# Nanobody design against a HicB family antitoxin

The target is a type II toxin-antitoxin system HicB family antitoxin from Longimicrobium sp., possibly a single domain of it.

Target sequence: MIYRDYTASYEFDADDGVLHGRVEGIRDIVTFEAERVEDLEREFQISVDVYLEHCARKGREPNRPGEQRKRAAS

Starting nanobody, numbered sequentially rather than by an antibody scheme: QVKLQESGGGLVQPGESLTLSCAVSVRIRAFKTIGWYRQAPGKQREMVASISNDGTTKYLDSVKGRFTVSRDNTKNTVKLQMNSLKPEDTAIYYCNANFGLISFGVEYWGQGTQVTVSS

Folding the sequences together gives this model.
Amino acid sequence: MIYRDYTASYEFDADDGVLHGRVEGIRDIVTFEAERVEDLEREFQISVDVYLEHCARKGREPNRPGEQRKRAAS
Amino acid sequence: QVKLQESGGGLVQPGESLTLSCAVSVRIRAFKTIGWYRQAPGKQREMVASISNDGTTKYLDSVKGRFTVSRDNTKNTVKLQMNSLKPEDTAIYYCNANFGLISFGVEYWGQGTQVTVSS
């Protein structure tokens, strides 16, 4: 899954009976949950949007995957 | 977009009951805690009741035994049952939630619903 340059992985959590996802390659911990595979992308996008909106509102730079590599390319 | 919407406020007599409802626009399990705060005129906003993901509840001492907070994950709602209402319970009641899927948390507030208990 890719959204706004973020990627994520997910796994089934047998204890909670839900799918747990995490945004990869960043220091901040951004996660999401879904009861069905078909909902994973929506929940991923919600959590990424919440993260980015919060960062913008607070004036903080969001973590990005591969931070220094992308800067070197410009 | 995450939104919280309260309902169920109104004017009641002492000793009567009200049920407040907070509707949440995303999965309610996304929130580490959801709860109710209130603010009376001239007073600081205070926590009234909260419920955590694991079902643990907390209450302001003055409402224990009278108020009950509950959640319905299927309906994406949190309710506050308020029994034995007193004039001192008169306030604007706000739904508050902490989006817990981000480790530092992100706080959301509803617009508030007025509860008035006549004196």

All structures here, and every judgement of whether a change helps or harms binding, come from computation rather than measurement.

## 1. I102V, S103H and V106A

These changes fall in the binder's CDR3. I102 rests against target V30, V50 and Y51, S103 touches target I29 and pairs with it backbone to backbone, and V106 meets target V50 and H54. With all three changes included, the binder is predicted to fall far short of the starting design. No reliable pose emerges. Trimming two hydrophobic side chains may cost burial, though the histidine could also be responsible.

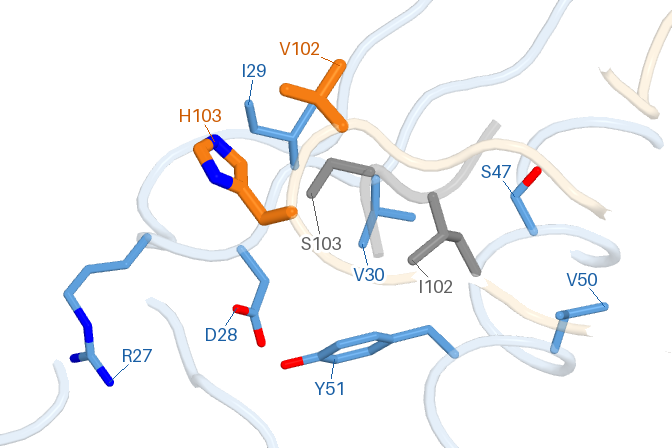
I102V and S103H overlaid on the earlier pose near target I29, V30, V50 and Y51, with old side chains gray, new ones orange and target residues blue. Dashes in these pictures mark polar contacts in a single prediction; a bond that most other predictions lack is treated as absent in the text.

## 2. G105E

G105, in CDR3, only grazes target H54. Under this variant, the modelled interaction is favoured, and it becomes the working design. The glutamate also just brushes H54, so contacts do not explain the gain. Replacing a flexible glycine may steady the loop.

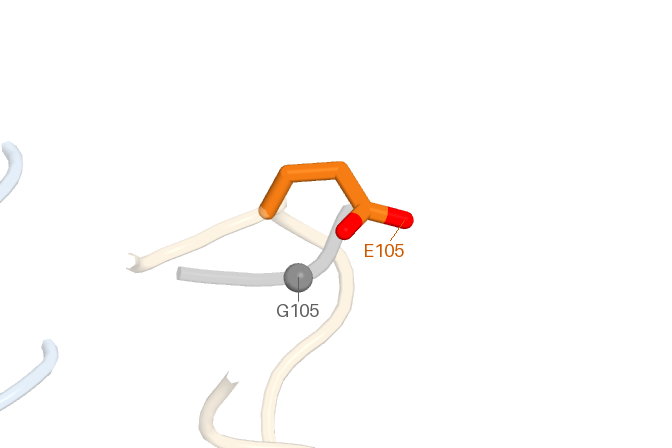
G105E, with no target residue near enough to draw.

## 3. V26W, F99M and I102V

V26, in CDR1, leans on target I46. In CDR3, F99 covers target I46, S47 and V50, while I102 meets V30 and Y51. By the calculations, the combination appears to compromise binding severely. The model cannot place the binder with confidence. Crowding at 26, loss of the ring at 99 and a shorter side chain at 102 are all possible causes.

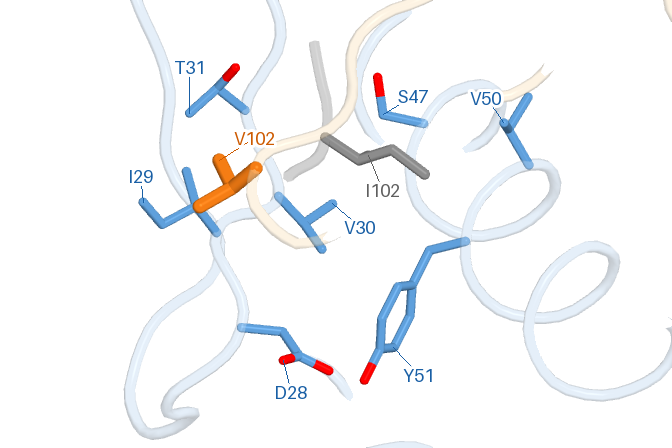
I102V overlaid on the earlier pose near target V30, V50 and Y51.

## 4. S103T

Binder S103 sits against target I29 and hydrogen-bonds to its backbone. As a result of the change, predicted affinity decreases. Threonine keeps the hydrogen bonding but loses the close packing with I29, while binder R27 gains contact with target E35. The extra methyl may fit poorly where the two backbones meet.

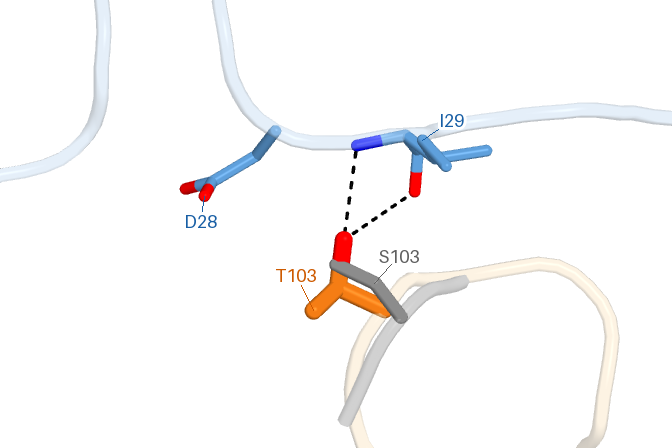
S103T beside target D28 and I29.

## 5. F104Y and V106Y

Binder F104 lies among target D28, Y51, H54 and R60, and binder V106 touches V50 and H54. The pair of tyrosines appears to impair modelled binding heavily, leaving no dependable pose. A hydroxyl at 104 may be hard to accommodate, or a ring at 106 may crowd the target helix.

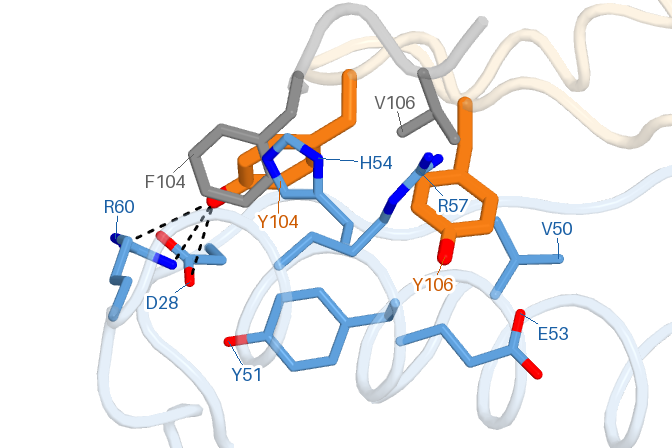
F104Y and V106Y with target D28, V50, Y51, H54 and R60.

## 6. L101V

In CDR3, L101 hydrogen-bonds through its backbone to target T31 and rests on E33. With valine here, the binder is expected to underperform the working design. V101 touches target V30 instead, the T31 bonds disappear, and binder I102 loses its own contact with V30. Branching close to the backbone may shift the loop.

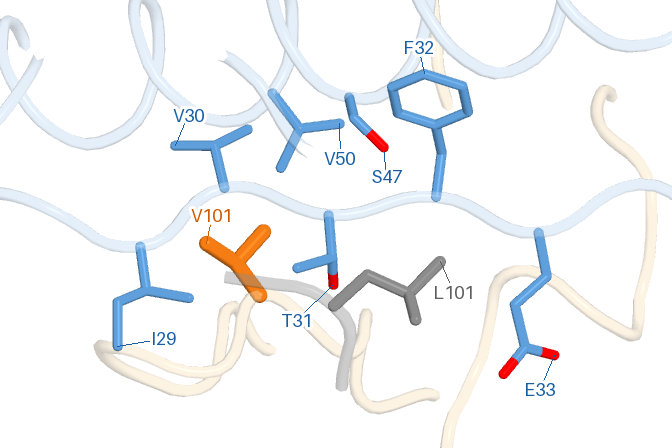
L101V near target V30, T31 and E33.

## 7. R27K and F99S

R27, in CDR1, forms a salt bridge with target E35 and lies along E43. Binder F99 covers target I46, S47 and V50. Under this variant, the computed interaction is strongly disfavoured, and no convincing pose results. Serine probably leaves the helix patch uncovered, and lysine keeps the charge but offers less hydrogen bonding than arginine.

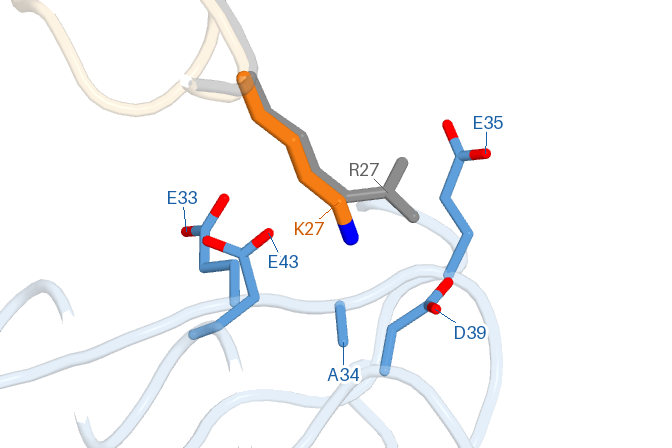
R27K overlaid on the earlier pose near target E33, E35 and E43.

## 8. F99Q and Y108H

Binder F99 sits on target I46, S47 and V50, while Y108, at the end of CDR3, skims V50 and E53. According to the model, these changes appear to weaken binding greatly. The binder's placement becomes uncertain. Polar glutamine seems a poor match for I46 and V50, although its effect cannot be separated from the histidine's.

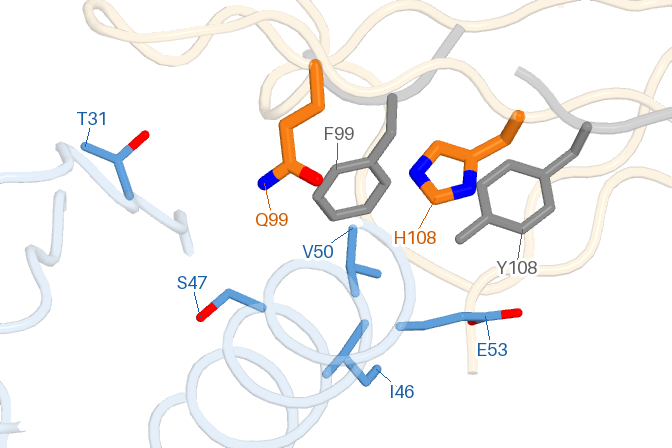
F99Q and Y108H with target I46, S47, V50 and E53.

## 9. L101S, S103T and F104W

Binder L101 and S103 make backbone bonds to target T31 and I29 respectively, and F104 contacts target D28, Y51, H54 and R60. As a result of the three changes, predicted affinity drops sharply, with no trustworthy pose. S103T is unfavourable alone and may contribute, but this says little about either of the others.

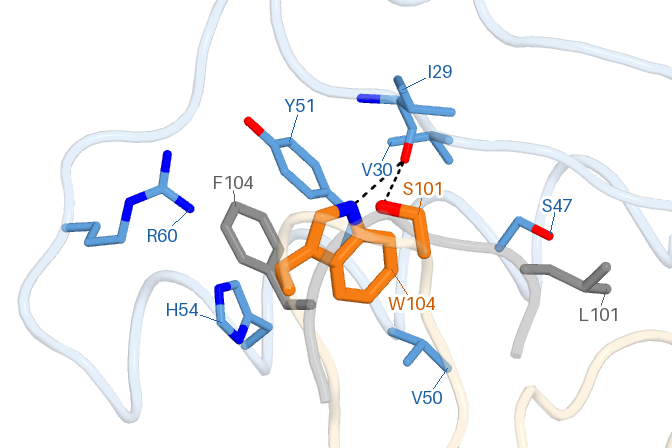
F104W and L101S near target I29, V30, Y51, H54 and R60.

## 10. F99I, V106S and Y108R

All three binder residues face the target helix: F99 at I46, S47 and V50, V106 at V50 and H54, and Y108 loosely at V50 and E53. Together the changes appear to do great harm to predicted binding. No pose is well supported, perhaps because too much hydrophobic cover is stripped from around V50.

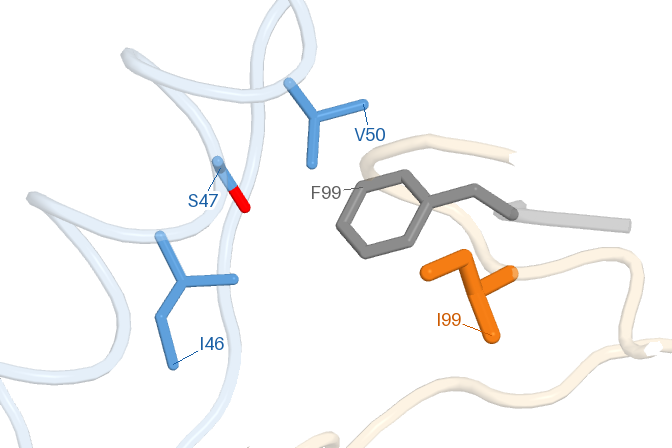
F99I overlaid on the earlier pose beside target I46, S47 and V50.

## 11. E105P

Binder E105 makes only glancing contact with target H54. With proline included, the binder is predicted to trail the working design. The light contact remains, but binder R27 loses its salt bridge to target E35. Proline's constrained backbone may bend CDR3 enough to alter how the nanobody sits.

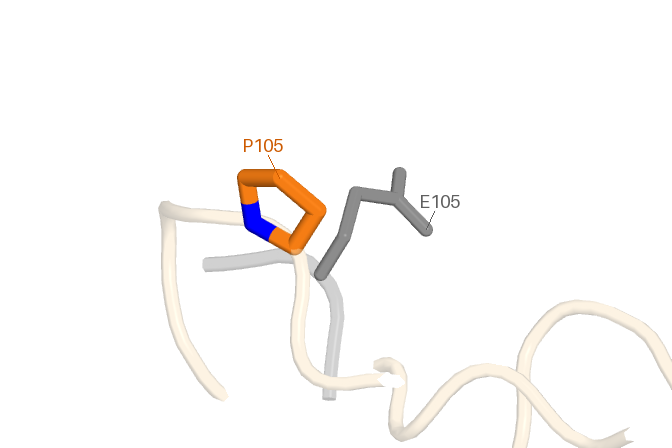
E105P, with no target residue within drawing range.

## 12. V26T and R27K

In CDR1, V26 touches target I46, and R27 pairs with target E35 and rests on E43. Under this variant, the modelled interaction is much less favourable, and the pose is unresolved. Both changes look conservative, yet threonine brings a hydroxyl to a hydrophobic contact and lysine has a shorter reach than arginine. Either could matter.

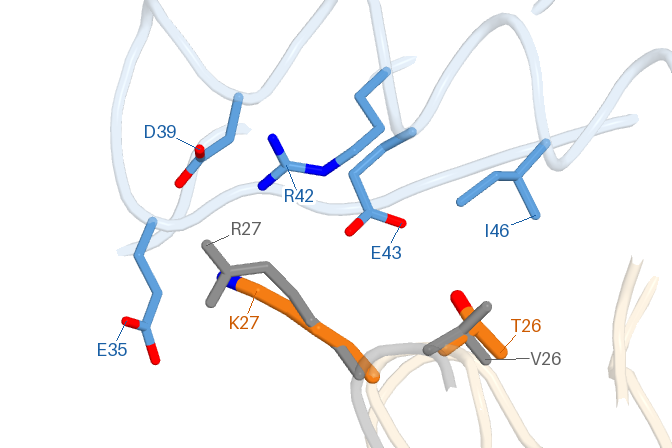
R27K and V26T with target E35, E43 and I46.

## 13. Y108F

Binder Y108 lightly touches target V50 and E53. By the calculations, removing its hydroxyl appears to compromise binding. F108 settles against V50 and no longer reaches E53, while binder R27 loses contact with target E43. The hydroxyl may suit the acidic E53 better than a bare ring does.

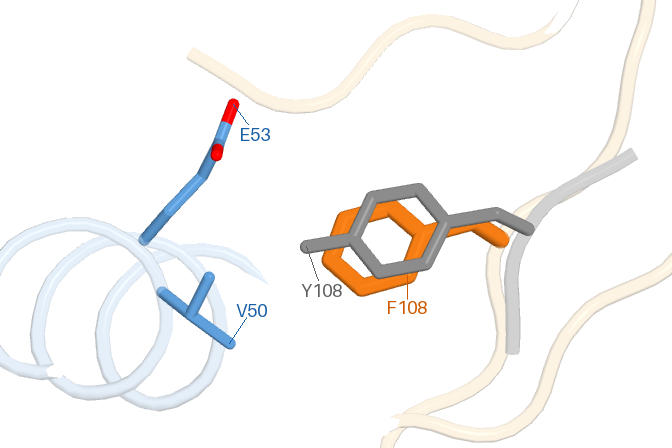
Y108F beside target V50 and E53.

## 14. F99W and V106I

Binder F99 covers target I46, S47 and V50, and V106 meets target V50 and H54. As a result of the pair, predicted affinity increases, and both changes join G105E in the working design. W99 lies on I46 and V50, and I106 on H54. No new partners appear, but larger hydrophobic side chains may cover the helix more fully. Neither change can be credited alone.

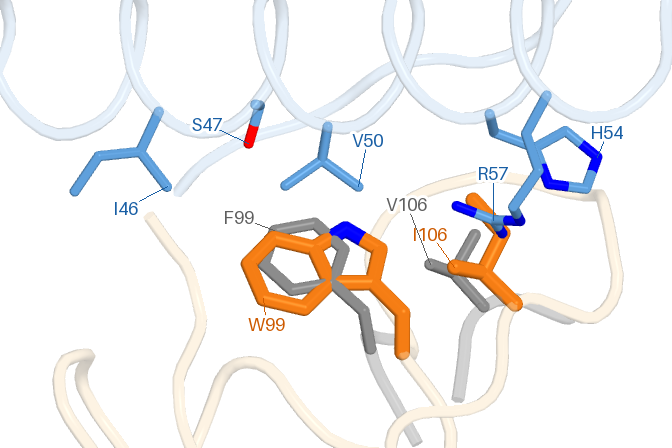
F99W and V106I with target I46, S47, V50 and H54.

## 15. R29K, F104W and E105R

Binder R29, in CDR1, grazes target E35. Binder F104 contacts target D28, Y51, H54 and R60, and E105 brushes H54. The set appears to impair computed binding badly and gives no credible pose. Reversing the charge at 105, not far from target R57 and R60, is one possible cause among the three.

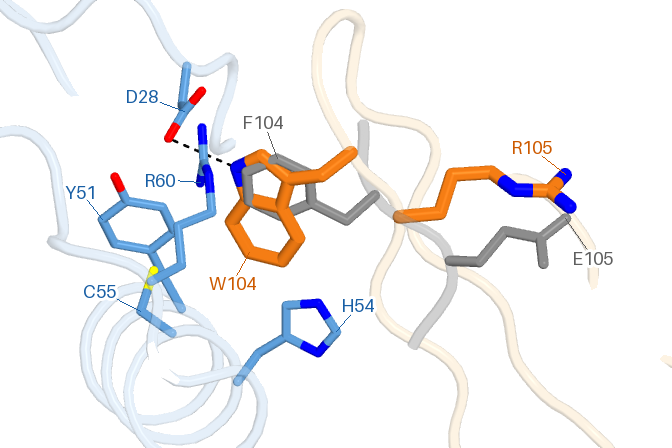
F104W and E105R near target D28, Y51, H54 and R60.

## 16. S103Y, E105D and Y108R

Binder S103 pairs with the backbone of target I29, while E105 and Y108 skim target H54 and V50 respectively. With these changes included, the binder is expected to lag far behind the working design. It cannot be placed reliably. Tyrosine may be too bulky at 103, where even threonine is unfavourable, though the other changes may contribute.

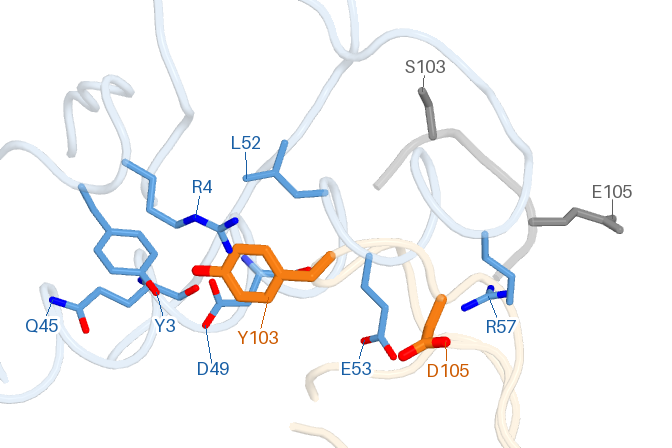
S103Y and E105D overlaid on the earlier pose, with target residues including D49, L52, E53 and R57.

## 17. E107D

E107, in CDR3, has no lasting contact with the target. Under this variant, the predicted interaction is strongly disfavoured. Aspartate makes no steady contact either, so the interface offers no explanation. An effect on the loop's shape is possible.

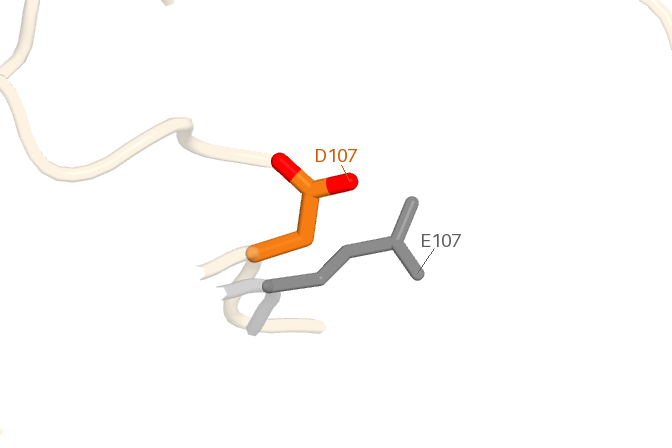
E107D, with no target residue close enough to show.

## 18. I102L

Binder I102 nestles against target V30, V50 and Y51. According to the model, leucine appears to weaken binding. It keeps V30 and Y51 but loses V50, and a new salt bridge from binder R29 to target E33 does not compensate. In this arrangement of the loop, isoleucine's shape probably fits better.

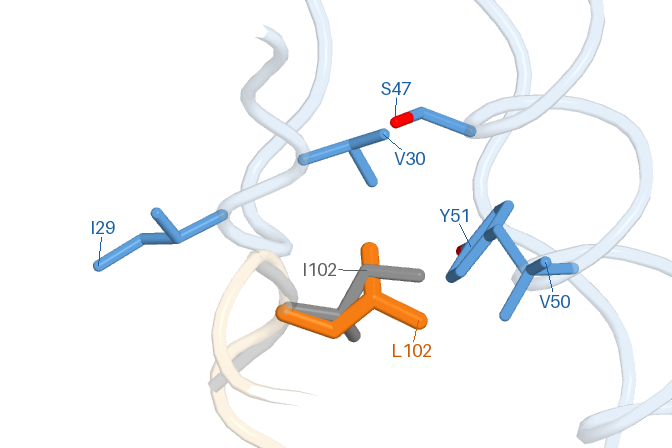
I102L with target V30, V50 and Y51.

## 19. A30N, L101S and F104W

Binder A30, in CDR1, has no steady target contact. L101 bonds through its backbone to target T31, and F104 lies among target D28, Y51, H54 and R60. As a result of the three changes, predicted affinity increases, and this becomes the working design.

N30 merely brushes target E43. S101 trades T31 for target I29, touching it and hydrogen-bonding to its backbone. W104 also bonds to that backbone and contacts target D28, V30, V50, Y51 and H54, while binder I102 gives up V30, V50 and Y51. The tryptophan thus seems to take over the hydrophobic site. Elsewhere, binder R29 forms a salt bridge with target E33, W99 reaches S47, and the E105 backbone bonds to H54.

No single change can be credited. L101S and F104W also occur in variant 9, with S103T and without N30, W99 or I106, so their value probably depends on context.

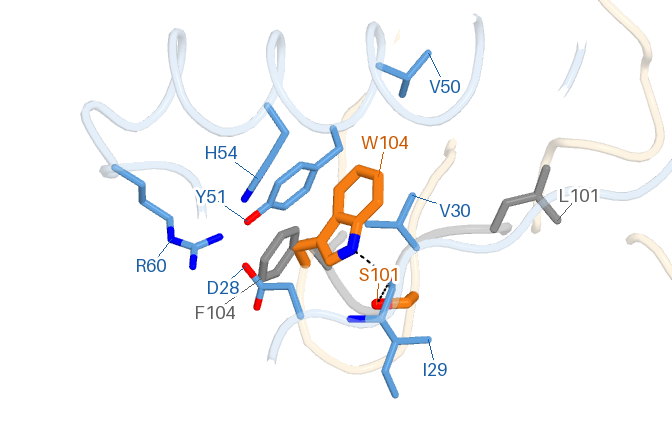
F104W and L101S with target D28, I29, V30, V50, Y51 and H54.

## The final design

The best design overall is variant 19, carrying A30N, F99W, L101S, F104W, G105E and V106I. It is predicted to bind far better than the starting nanobody, and its modelled interface is moderately confident.

Final sequence: QVKLQESGGGLVQPGESLTLSCAVSVRIRNFKTIGWYRQAPGKQREMVASISNDGTTKYLDSVKGRFTVSRDNTKNTVKLQMNSLKPEDTAIYYCNANWGSISWEIEYWGQGTQVTVSS

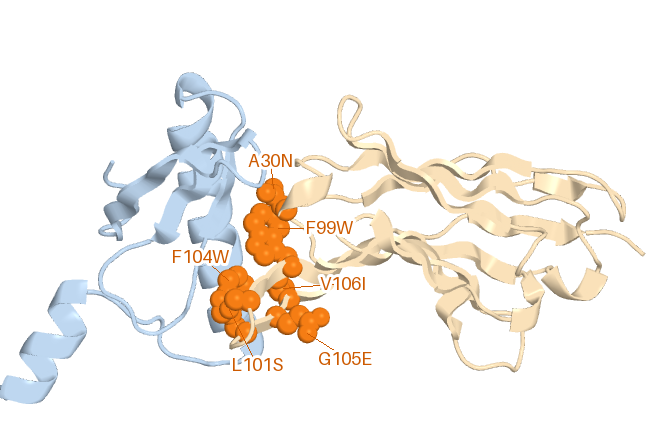
The final complex, with the target pale blue, the binder pale orange and the side chains that differ from the start as orange spheres.

## What the target wants

The predictions favour hydrophobic cover along the target helix. Binder V26 meets I46, W99 spans I46 to V50, and I106 lies against E53, H54 and R57. W104 sits between the helix and the target loop at D28 to V30, where a small polar S101 bonds to the backbone of I29.

Around this core, the models favour arginines at binder 27 and 29, facing the target's acidic E33 and, for R27, E35. They also favour tyrosine at 108, which finally hydrogen-bonds to target E53, and glutamates at 105 and 107, whose backbones bond to target H54 and R57.

Every variant with a non-aromatic residue at binder 99, a smaller one at 106 or lysine at 27 is predicted to fare far worse, though always alongside other changes. Single changes argue more directly against V101, L102, T103, P105, D107 and F108 in the backgrounds tried, so even conservative swaps in CDR3 call for caution.